# Designing an antibody against a Pseudomonas TetR family regulator

The target is a TetR family transcriptional regulator from Pseudomonas. Its site is mostly helical, mixing acidic side chains with nonpolar patches.

Target: MAFDRTQQLEQALLAVIAAATKMGVSSDALCAEAVGGLMADRNWQWSLSEHKHGAADEIEEALTKYLLAGVAKSPPTYRESPLL

Starting antibody Fv: VH: DVQLQESGPSLVKPSQTLSLTCSVTGDSVTRGLWSWIRKFPGNRLEYMGYVFDDGNTYYNPSLKSRISITRDTSKNQYYLDLNSVTTEDTATYYCANGKGSYWGQGTLVTVSA VL: DIVLTQSPATLSVTPGNSVSLSCRASQSVLVFLHWYQQKSHESPRLLIKYASARYSGIPSRFSGSGSGTDFTLSINSVETEDFGMYFCQQSLREPFTFGGGTKLEIK

Backbone model:
């Protein structure tokens, strides 16, 4: 059983993590900054205090899933692009 | 209100397989990450492994060749099998939602001849 | 494996006083550090997640701070029900290791 919206949001989150990694941003650092921002919930206008723990958990699980899948399938070939 | 409950034998002989069941209520084992963790005498905690919602597993390298974690989504249960046990595997075994958000009550398993 | 070193191993405190417990990681775990309390014959109870976020239902006398390698759990005005074991855990790199624990005793 799948809820399409939930699966779409998870895939979107994983895609953003993968894209950031391709651009040279560490997935660890990206996810840590996002979690830290949620814990400081007054910094983002759209962030609601009652959702901060649940949203942080989704980011942590996405990072775990991203790292596991990256080992098993098509790891990014991109470590660092030429600087412009 | 997620609840987890371990079940299985409390005594296992060396060289046998330790098999435990985690029964979950209040959430589905098809969602998120489901862990096994053990606590040795002397208060040392060891993360054993998980099954994720896509069916992928992780096993601690210290246990890799002896451990298997599986699930039965129709019963909302997941399982630990630990092969070839020794007295050093005597511990309290916990199932847990996520990496430790909710824990079962724990079950003491003694490995003794 | 990321090693988490907790200190002190045992901490004796008179109820009403405040204490701090230390957890140090062998390499950075960023904010992916969590604190648990375990009383005798009970399961671990999550207190603080992501270094500083108090979990649902946890009294406000508990707080967490730190990032990277150095983390602190603080208990303001310790109550008698607070005694027991305290563990830290990292969730950044598998295996998701635990610290050796700090035993909090009522003096």
């Amino acid at each position: 059983m799948a809820f399409d919206r939930t699966q779409q949001l998870e895939q979107a989150l994983l895609a953003v993590i993968a894209a950031a990694t391709k651009m040279g941003v560490s997935s660890d650092a990206l996810c840590a900054e996002a979690v830290g921002g949620l814990m400081a919930d007054r910094n983002w206008q759209w962030s609601l205090s009652e959702h901060k723990h649940g949203a942080a958990d989704e980011i942590e699980e996405a990072l775990t899933k991203y790292l596991l899948a990256g080992v098993a399938k098509s790891p990014p070939t991109y470590r660092e692009s030429p600087l412009l | 209100d997620v609840q987890l409950q371990e079940s299985g034998p409390s005594l296992v002989k060396p060289s046998q397989t330790l098999s435990l069941t985690c029964s979950v209520t209040g959430d589905s084992v098809t969602r998120g990450l489901w862990s096994w963790i053990r606590k040795f005498p002397g208060n040392r905690l060891e993360y054993m492994g998980y099954v994720f919602d896509d069916g992928n597993t992780y096993y601690n390298p210290s246990l890799k060749s002896r451990i298997s974690i599986t699930r039965d989504t129709s019963k909302n249960q997941y399982y630990l099998d630990l092969n070839s046990v020794t007295t050093e595997d005597t511990a309290t075994y916990y199932c847990a939602n996520g990496k430790g958000s909710y824990w079962g009550q724990g079950t003491l398993v003694t490995v003794s001849a | 494996d990321i090693v988490l070193t907790q200190s002190p191993a045992t901490l004796s405190v008179t109820p009403g006083n405040s204490v701090s417990l230390s957890c140090r990681a062998s390499q950075s775990v960023l904010v992916f550090l969590h604190w648990y309390q375990q009383k005798s014959h009970e399961s671990p109870r999550l207190l603080i997640k992501y270094a500083s976020a108090r979990y649902s239902g946890i009294p406000s006398r508990f707080s967490g701070s730190g990032s990277g390698t150095d983390f602190t759990l603080s208990i303001n005005s310790v109550e008698t029900e607070d005694f027991g074991m305290y563990f830290c855990q990292q969730s950044l790199r598998e295996p998701f290791t635990f610290g050796g624990g700090t035993k909090l005793e009522i003096k």

Structures and outcomes are computed rather than measured, with each effect drawn from comparing predicted interfaces. Each step mutates the template, the best design so far. Numbering is sequential along each chain; antibody residues are marked heavy or light, and unmarked residues are the target's.

## Light L30D/R93Q

Light L30 rests against D28 and A32, and light R93 pairs with D28. Is this variant predicted to bind more strongly?

No, far more weakly. The antibody shifts and the salt bridge disappears. Removing a positive charge while adding a negative one probably suits D28 poorly.

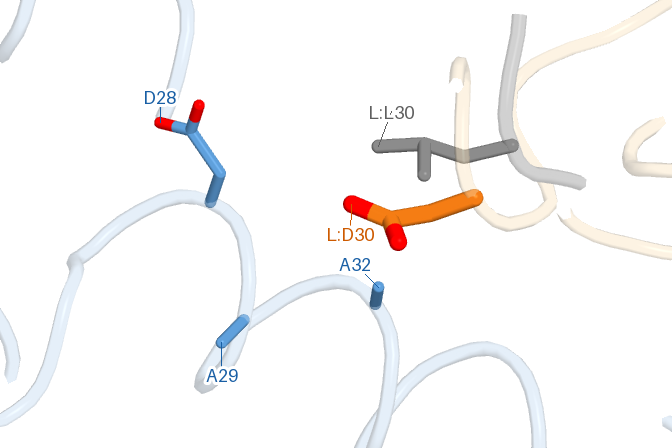
Light L30D beside D28, A29 and A32, with the old side chain gray, the new orange and target residues blue. Here and below, any dashes link polar atoms that lie close in one sampled model; the text follows the consensus of the predictions, so the two can differ.

## Light A53Y/R54T

Light A53 touches M39, and the light R54 backbone hydrogen-bonds to H53. Do these mutations reduce predicted affinity?

No, it seems steady, and the template stays. The tyrosine reaches M39 and H53, perhaps offsetting the lost hydrogen bond.

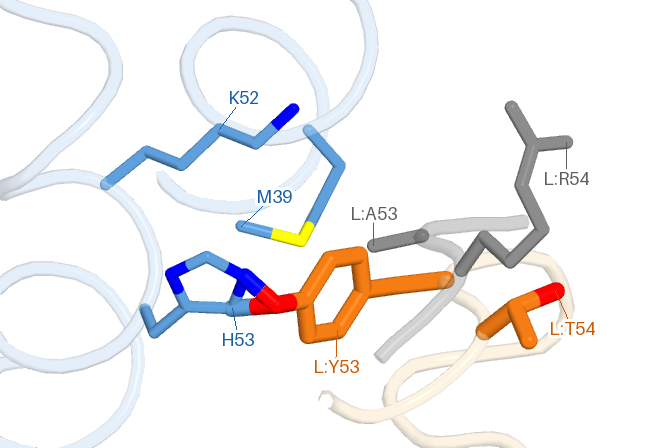
Light A53Y/R54T near M39 and H53.

## Heavy G98R/K99R

Heavy G98 has no stable contact, while heavy K99 meets E60 and T64. Does the variant gain or lose predicted affinity?

It gains, becoming the template. In a shifted pose, heavy R98 pairs with E60 and hydrogen-bonds to T64, while heavy R99 forms salt bridges with D57, E58 and E61. Both arginines appear to complement this acidic stretch.

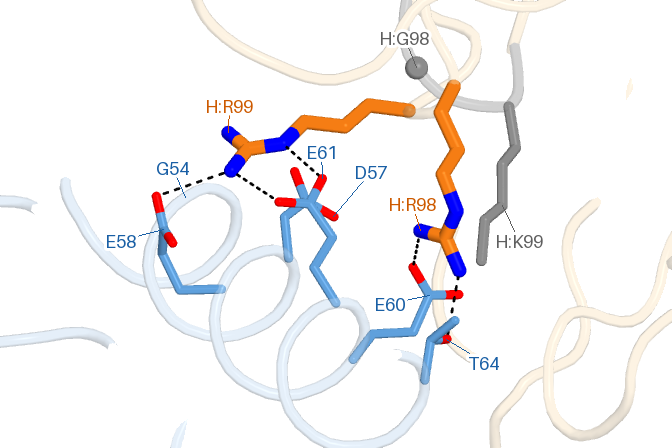
Heavy G98R/K99R with D57, E58, E60, E61 and T64.

## Heavy L33T/D53E

Heavy L33 grazes E61; heavy D53 pairs with K65 but lies near the like-charged E10. Does the variant retain less predicted affinity?

No, about the same, so neither mutation is kept. The threonine lacks a stable contact, and the glutamate only brushes F3 and T6. Lost attraction and relieved repulsion may cancel.

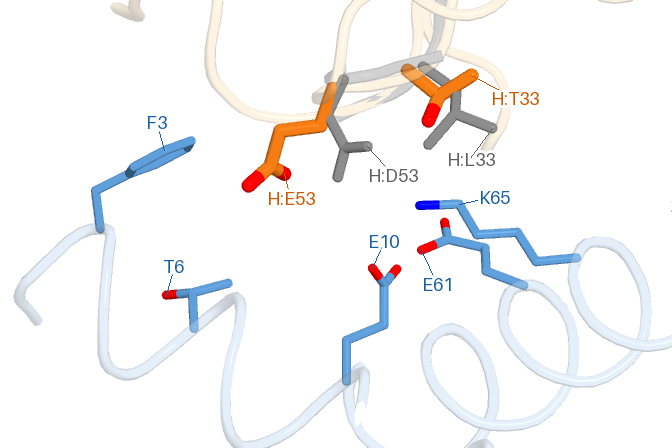
Heavy L33T/D53E near E10, E61 and K65.

## Heavy R99N and light K49R/S91I

Heavy R99 pairs with D57, E58 and E61, light K49 with D57, and light S91 hydrogen-bonds to E60. Is this a stronger predicted binder?

No, a far weaker one. The pose shifts, and although light R49 still pairs with D57, the asparagine offers only a hydrogen bond there and the isoleucine scarcely reaches E60. Lost charge pairing probably contributes.

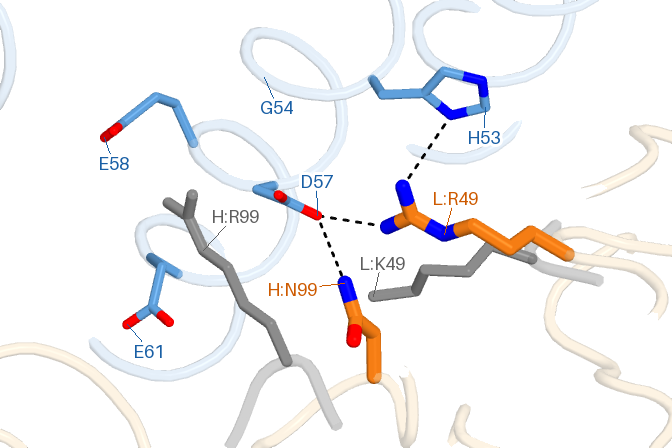
Heavy R99N and light K49R with H53, D57, E58 and E61.

## Heavy L33S and light Y50K

Heavy L33 skims E61. Light Y50 lies across V35, M39, A56, D57 and E60, hydrogen-bonding to A56 and D57. Do the mutations reduce modelled affinity?

Yes, it seems to fall sharply. The lysine pairs with D57 but leaves V35 and M39, and light V31 loses its packing. Charge apparently cannot replace the ring here, though the serine may contribute.

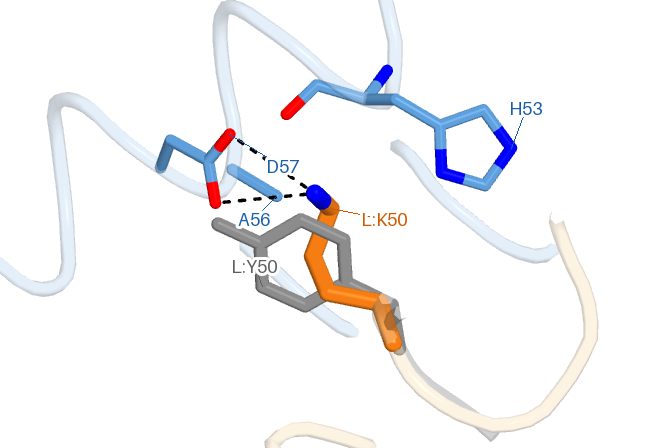
Light Y50K near H53, A56 and D57, with the old binder laid onto the new pose.

## Heavy F52L/R99Y

Heavy F52 leans on K65 and L68, and heavy R99 engages the acidic cluster. Is predicted affinity gained or lost?

Much is lost. The leucine keeps the same partners, whereas the tyrosine touches D57 without salt bridges, making the missing charge the likelier cause.

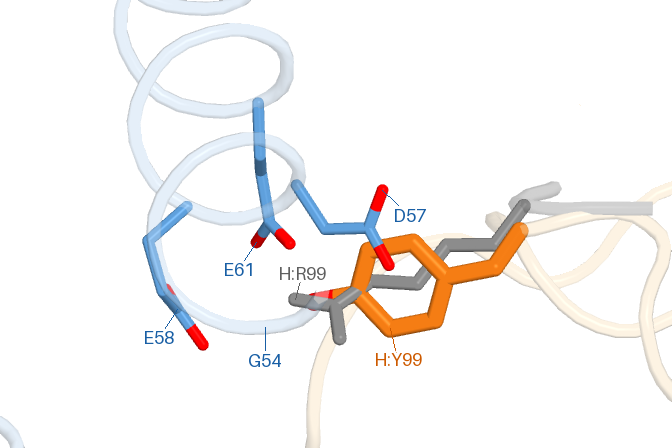
Heavy R99Y beside D57, E58 and E61.

## Heavy D54L/R99Y

Heavy D54 has no lasting contact, while heavy R99 holds D57, E58 and E61. Does this variant retain less predicted affinity?

Yes, far less. The leucine stays unengaged, and the tyrosine hydrogen-bonds to E61. Two losses sharing heavy R99Y suggest that a neutral ring cannot replace those salt bridges.

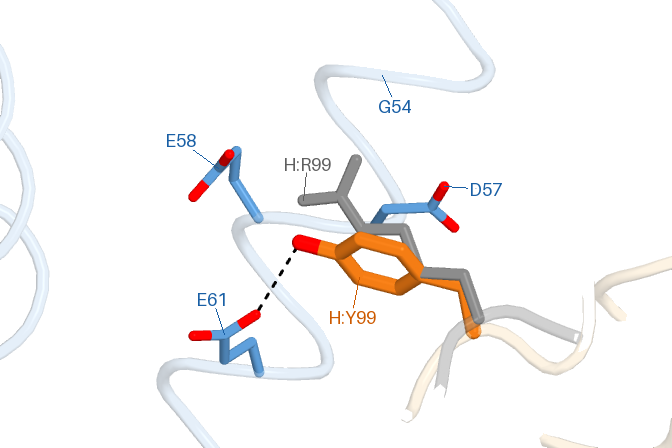
Heavy R99Y with G54, D57, E58 and E61.

## Heavy F52D/D53N and light L30Y

Heavy F52 contacts K65 and L68, heavy D53 pairs with K65, and light L30 touches D28 and A32. Is stronger binding predicted?

Yes, and this becomes the template. The pose shifts, both mutated heavy residues disengage, and heavy D54 takes over pairing with K65, albeit near E10. Light Y30 additionally covers A29, which may help, though no mutation is isolated.

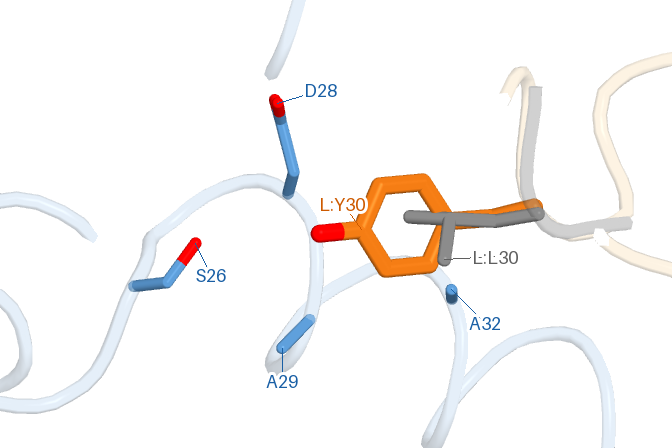
Light L30Y beside D28, A29 and A32.

## Heavy T57V and light F32S

Heavy T57 brushes E80, while light F32 nestles among C31, A32, V35, E60 and L63. Do these mutations reduce predicted affinity?

Yes, it seems to drop steeply. The antibody cannot be placed reliably, so its new contacts are unknown. Removing a well-packed ring is the likelier cause.

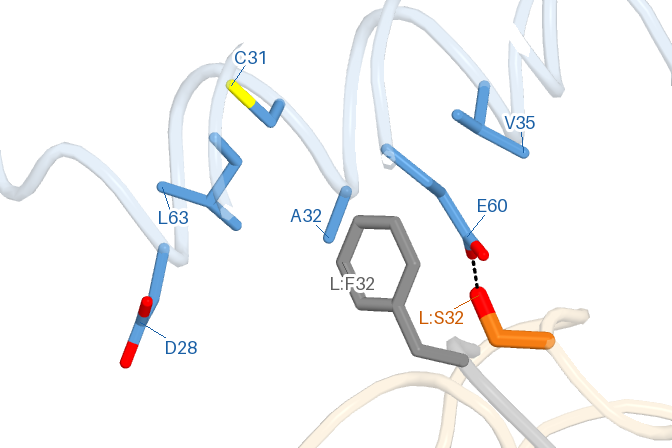
Light F32S with C31, A32, V35, E60 and L63.

## Light Y30K/L92I

Light Y30 covers D28, A29 and A32, and light L92 touches D28. Does the variant gain or lose modelled affinity?

It loses affinity. Both replacements keep the same partners, so the contacts do not explain why.

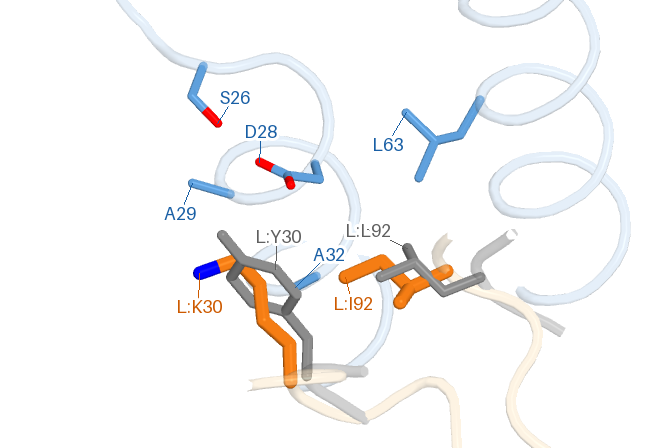
Light Y30K/L92I near D28, A29 and A32.

## Light Y30S/S91A

Light Y30 spans D28, A29 and A32, and light S91 hydrogen-bonds to E60. Is less predicted affinity retained?

Yes, less. The pose shifts, light S30 only grazes its patch, and the alanine bonds to T64 through its backbone. Reduced packing or the lost hydroxyl near E60 could be responsible.

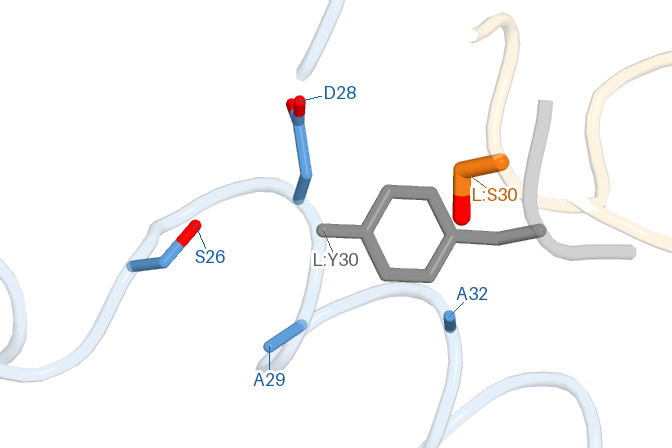
Light Y30S beside D28, A29 and A32.

## Heavy L33F and light E94P

Heavy L33 barely reaches E61, and light E94 skims T64 and L68. Is this variant a stronger predicted binder?

Yes, and it becomes the template. In a shifted pose, the phenylalanine rests on E61 and K65, the proline meets L68, and heavy N53 hydrogen-bonds to E10 and K65. Firmer packing at both positions plausibly helps.

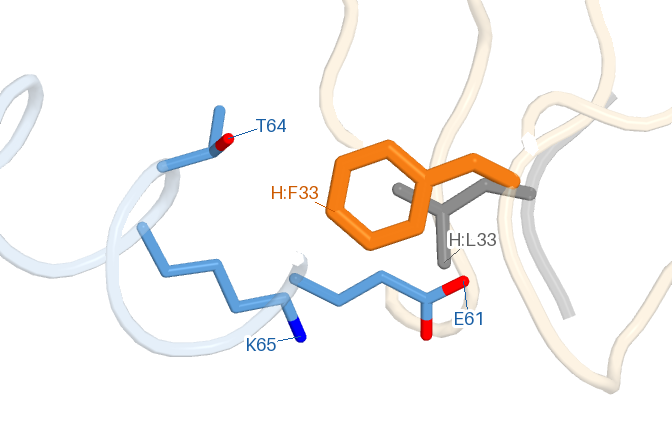
Heavy L33F near E61, T64 and K65, with the old binder laid onto the new pose.

## Heavy R99K and light S91G

Heavy R99 pairs with D57, E58 and E61, and light S91 bonds to E60. Does predicted affinity fall?

No, it seems steady, and the template stays. Lysine keeps the E58 and E61 salt bridges, suggesting that either positive side chain serves. Glycine hardly touches E60, so the serine's bond looks dispensable.

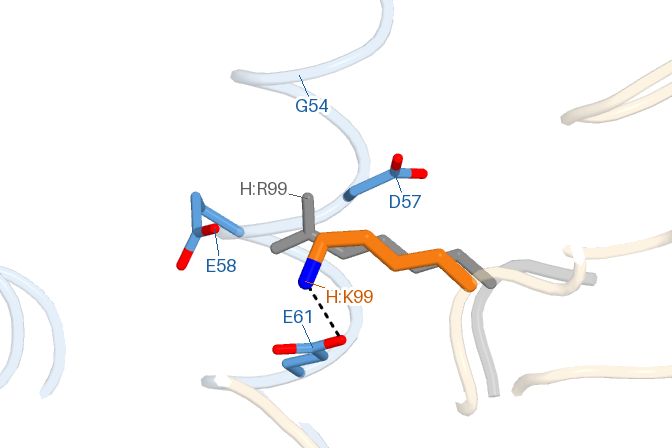
Heavy R99K with D57, E58 and E61.

## Heavy F33Y/Y58F

Heavy F33 lies against E61 and K65, and heavy Y58 grazes L68. Is modelled affinity gained or lost?

Neither; it is roughly conserved, and the template stays. Heavy Y33 keeps the packing and hydrogen-bonds to the E61 backbone, while heavy F58 still grazes L68. The rings appear to suffice without hydroxyls.

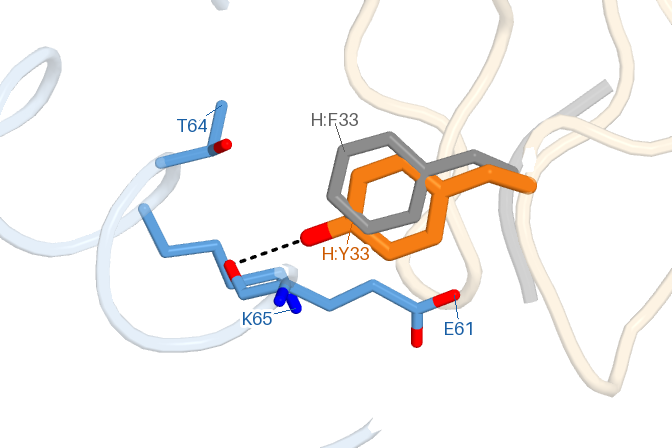
Heavy F33Y beside E61, T64 and K65.

## Heavy G55S and light F32Y

Heavy G55 brushes P76, and light F32 sits among C31, A32, V35, E60 and L63. Does the variant retain less predicted affinity?

Yes, less. The tyrosine bonds to the A32 backbone but leaves V35, and heavy N53 loses its E10 bond. The hydroxyl may fit this largely nonpolar patch poorly, or the serine may disturb its loop.

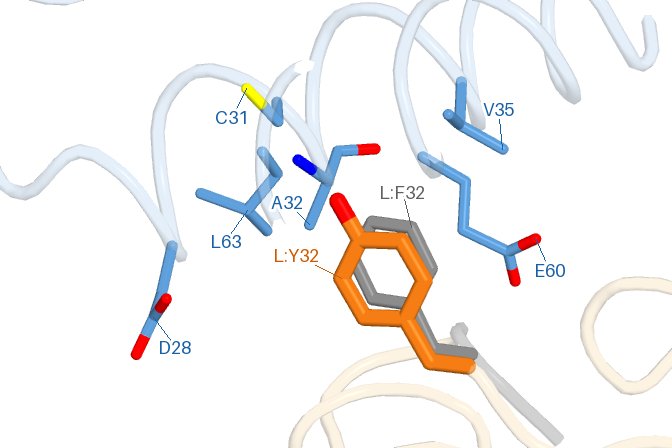
Light F32Y with C31, A32, V35 and L63.

## Heavy D52N and light Y50Q/R93K

Heavy D52 touches K65; light Y50 contacts V35, M39, A56, D57 and E60; light R93 pairs with D28 and meets L67. Is stronger binding predicted?

No, weaker. The glutamine hydrogen-bonds to D57 and E60 but gives up M39 and A56, while the asparagine and lysine barely engage. Lost ring packing and the broken D28 salt bridge may both matter.

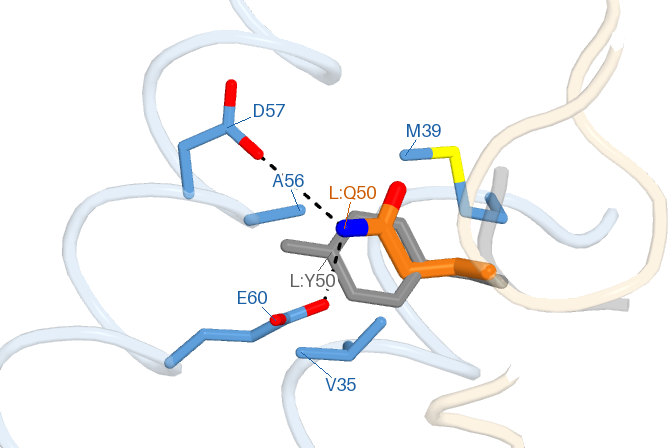
Light Y50Q near V35, M39, D57 and E60.

## Light A53L/S91Y

Light A53 meets M39, and light S91 hydrogen-bonds to E60. Do these mutations reduce predicted affinity?

Yes, it seems to decrease. The leucine adds contact with H53 and the tyrosine rests on E60, but the pose shifts and heavy R98 loses packing. The bulky ring may crowd this region.

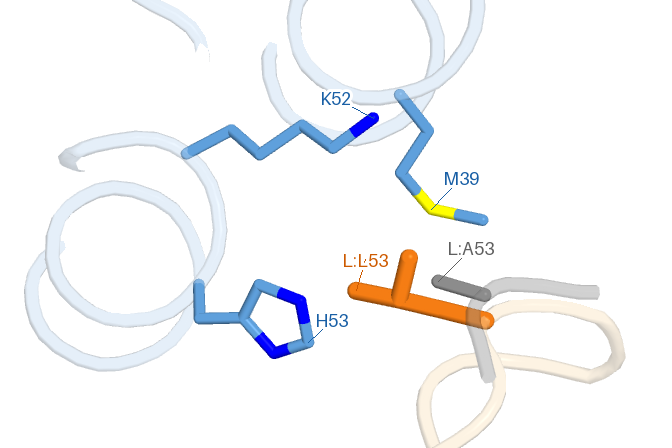
Light A53L beside M39 and H53.

## The final design

The best design combines heavy L33F/F52D/D53N/G98R/K99R with light L30Y/E94P. It is predicted to bind far better than the start, with a confidently modelled interface.

Final sequence: VH: DVQLQESGPSLVKPSQTLSLTCSVTGDSVTRGFWSWIRKFPGNRLEYMGYVDNDGNTYYNPSLKSRISITRDTSKNQYYLDLNSVTTEDTATYYCANRRGSYWGQGTLVTVSA VL: DIVLTQSPATLSVTPGNSVSLSCRASQSVYVFLHWYQQKSHESPRLLIKYASARYSGIPSRFSGSGSGTDFTLSINSVETEDFGMYFCQQSLRPPFTFGGGTKLEIK

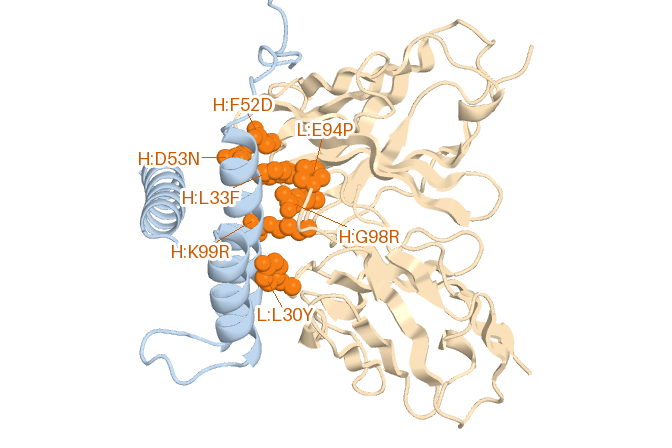
The final complex, with the target pale blue, the binder pale orange and changed side chains as orange spheres.

## What this target wants

The predictions favor positive charge facing D57, E58, E60 and E61: arginine at heavy 98, and arginine or lysine at heavy 99. They also favor aromatic packing, with light Y30 over A29 and A32, light F32 against C31, V35 and L63, light Y50 across M39 and A56, and phenylalanine or tyrosine at heavy 33.

Around these, light R93 pairs with D28, light P94 meets L68, and heavy N53 and heavy D54 engage K65. Heavy framework contacts with T77, R79 and E80 remain untested.

The predictions disfavor neutral residues at heavy 99, replacing those light-chain rings, bulk at light 91, and more negative charge near D28. Because the mutations come in groups, each single-position preference remains an inference.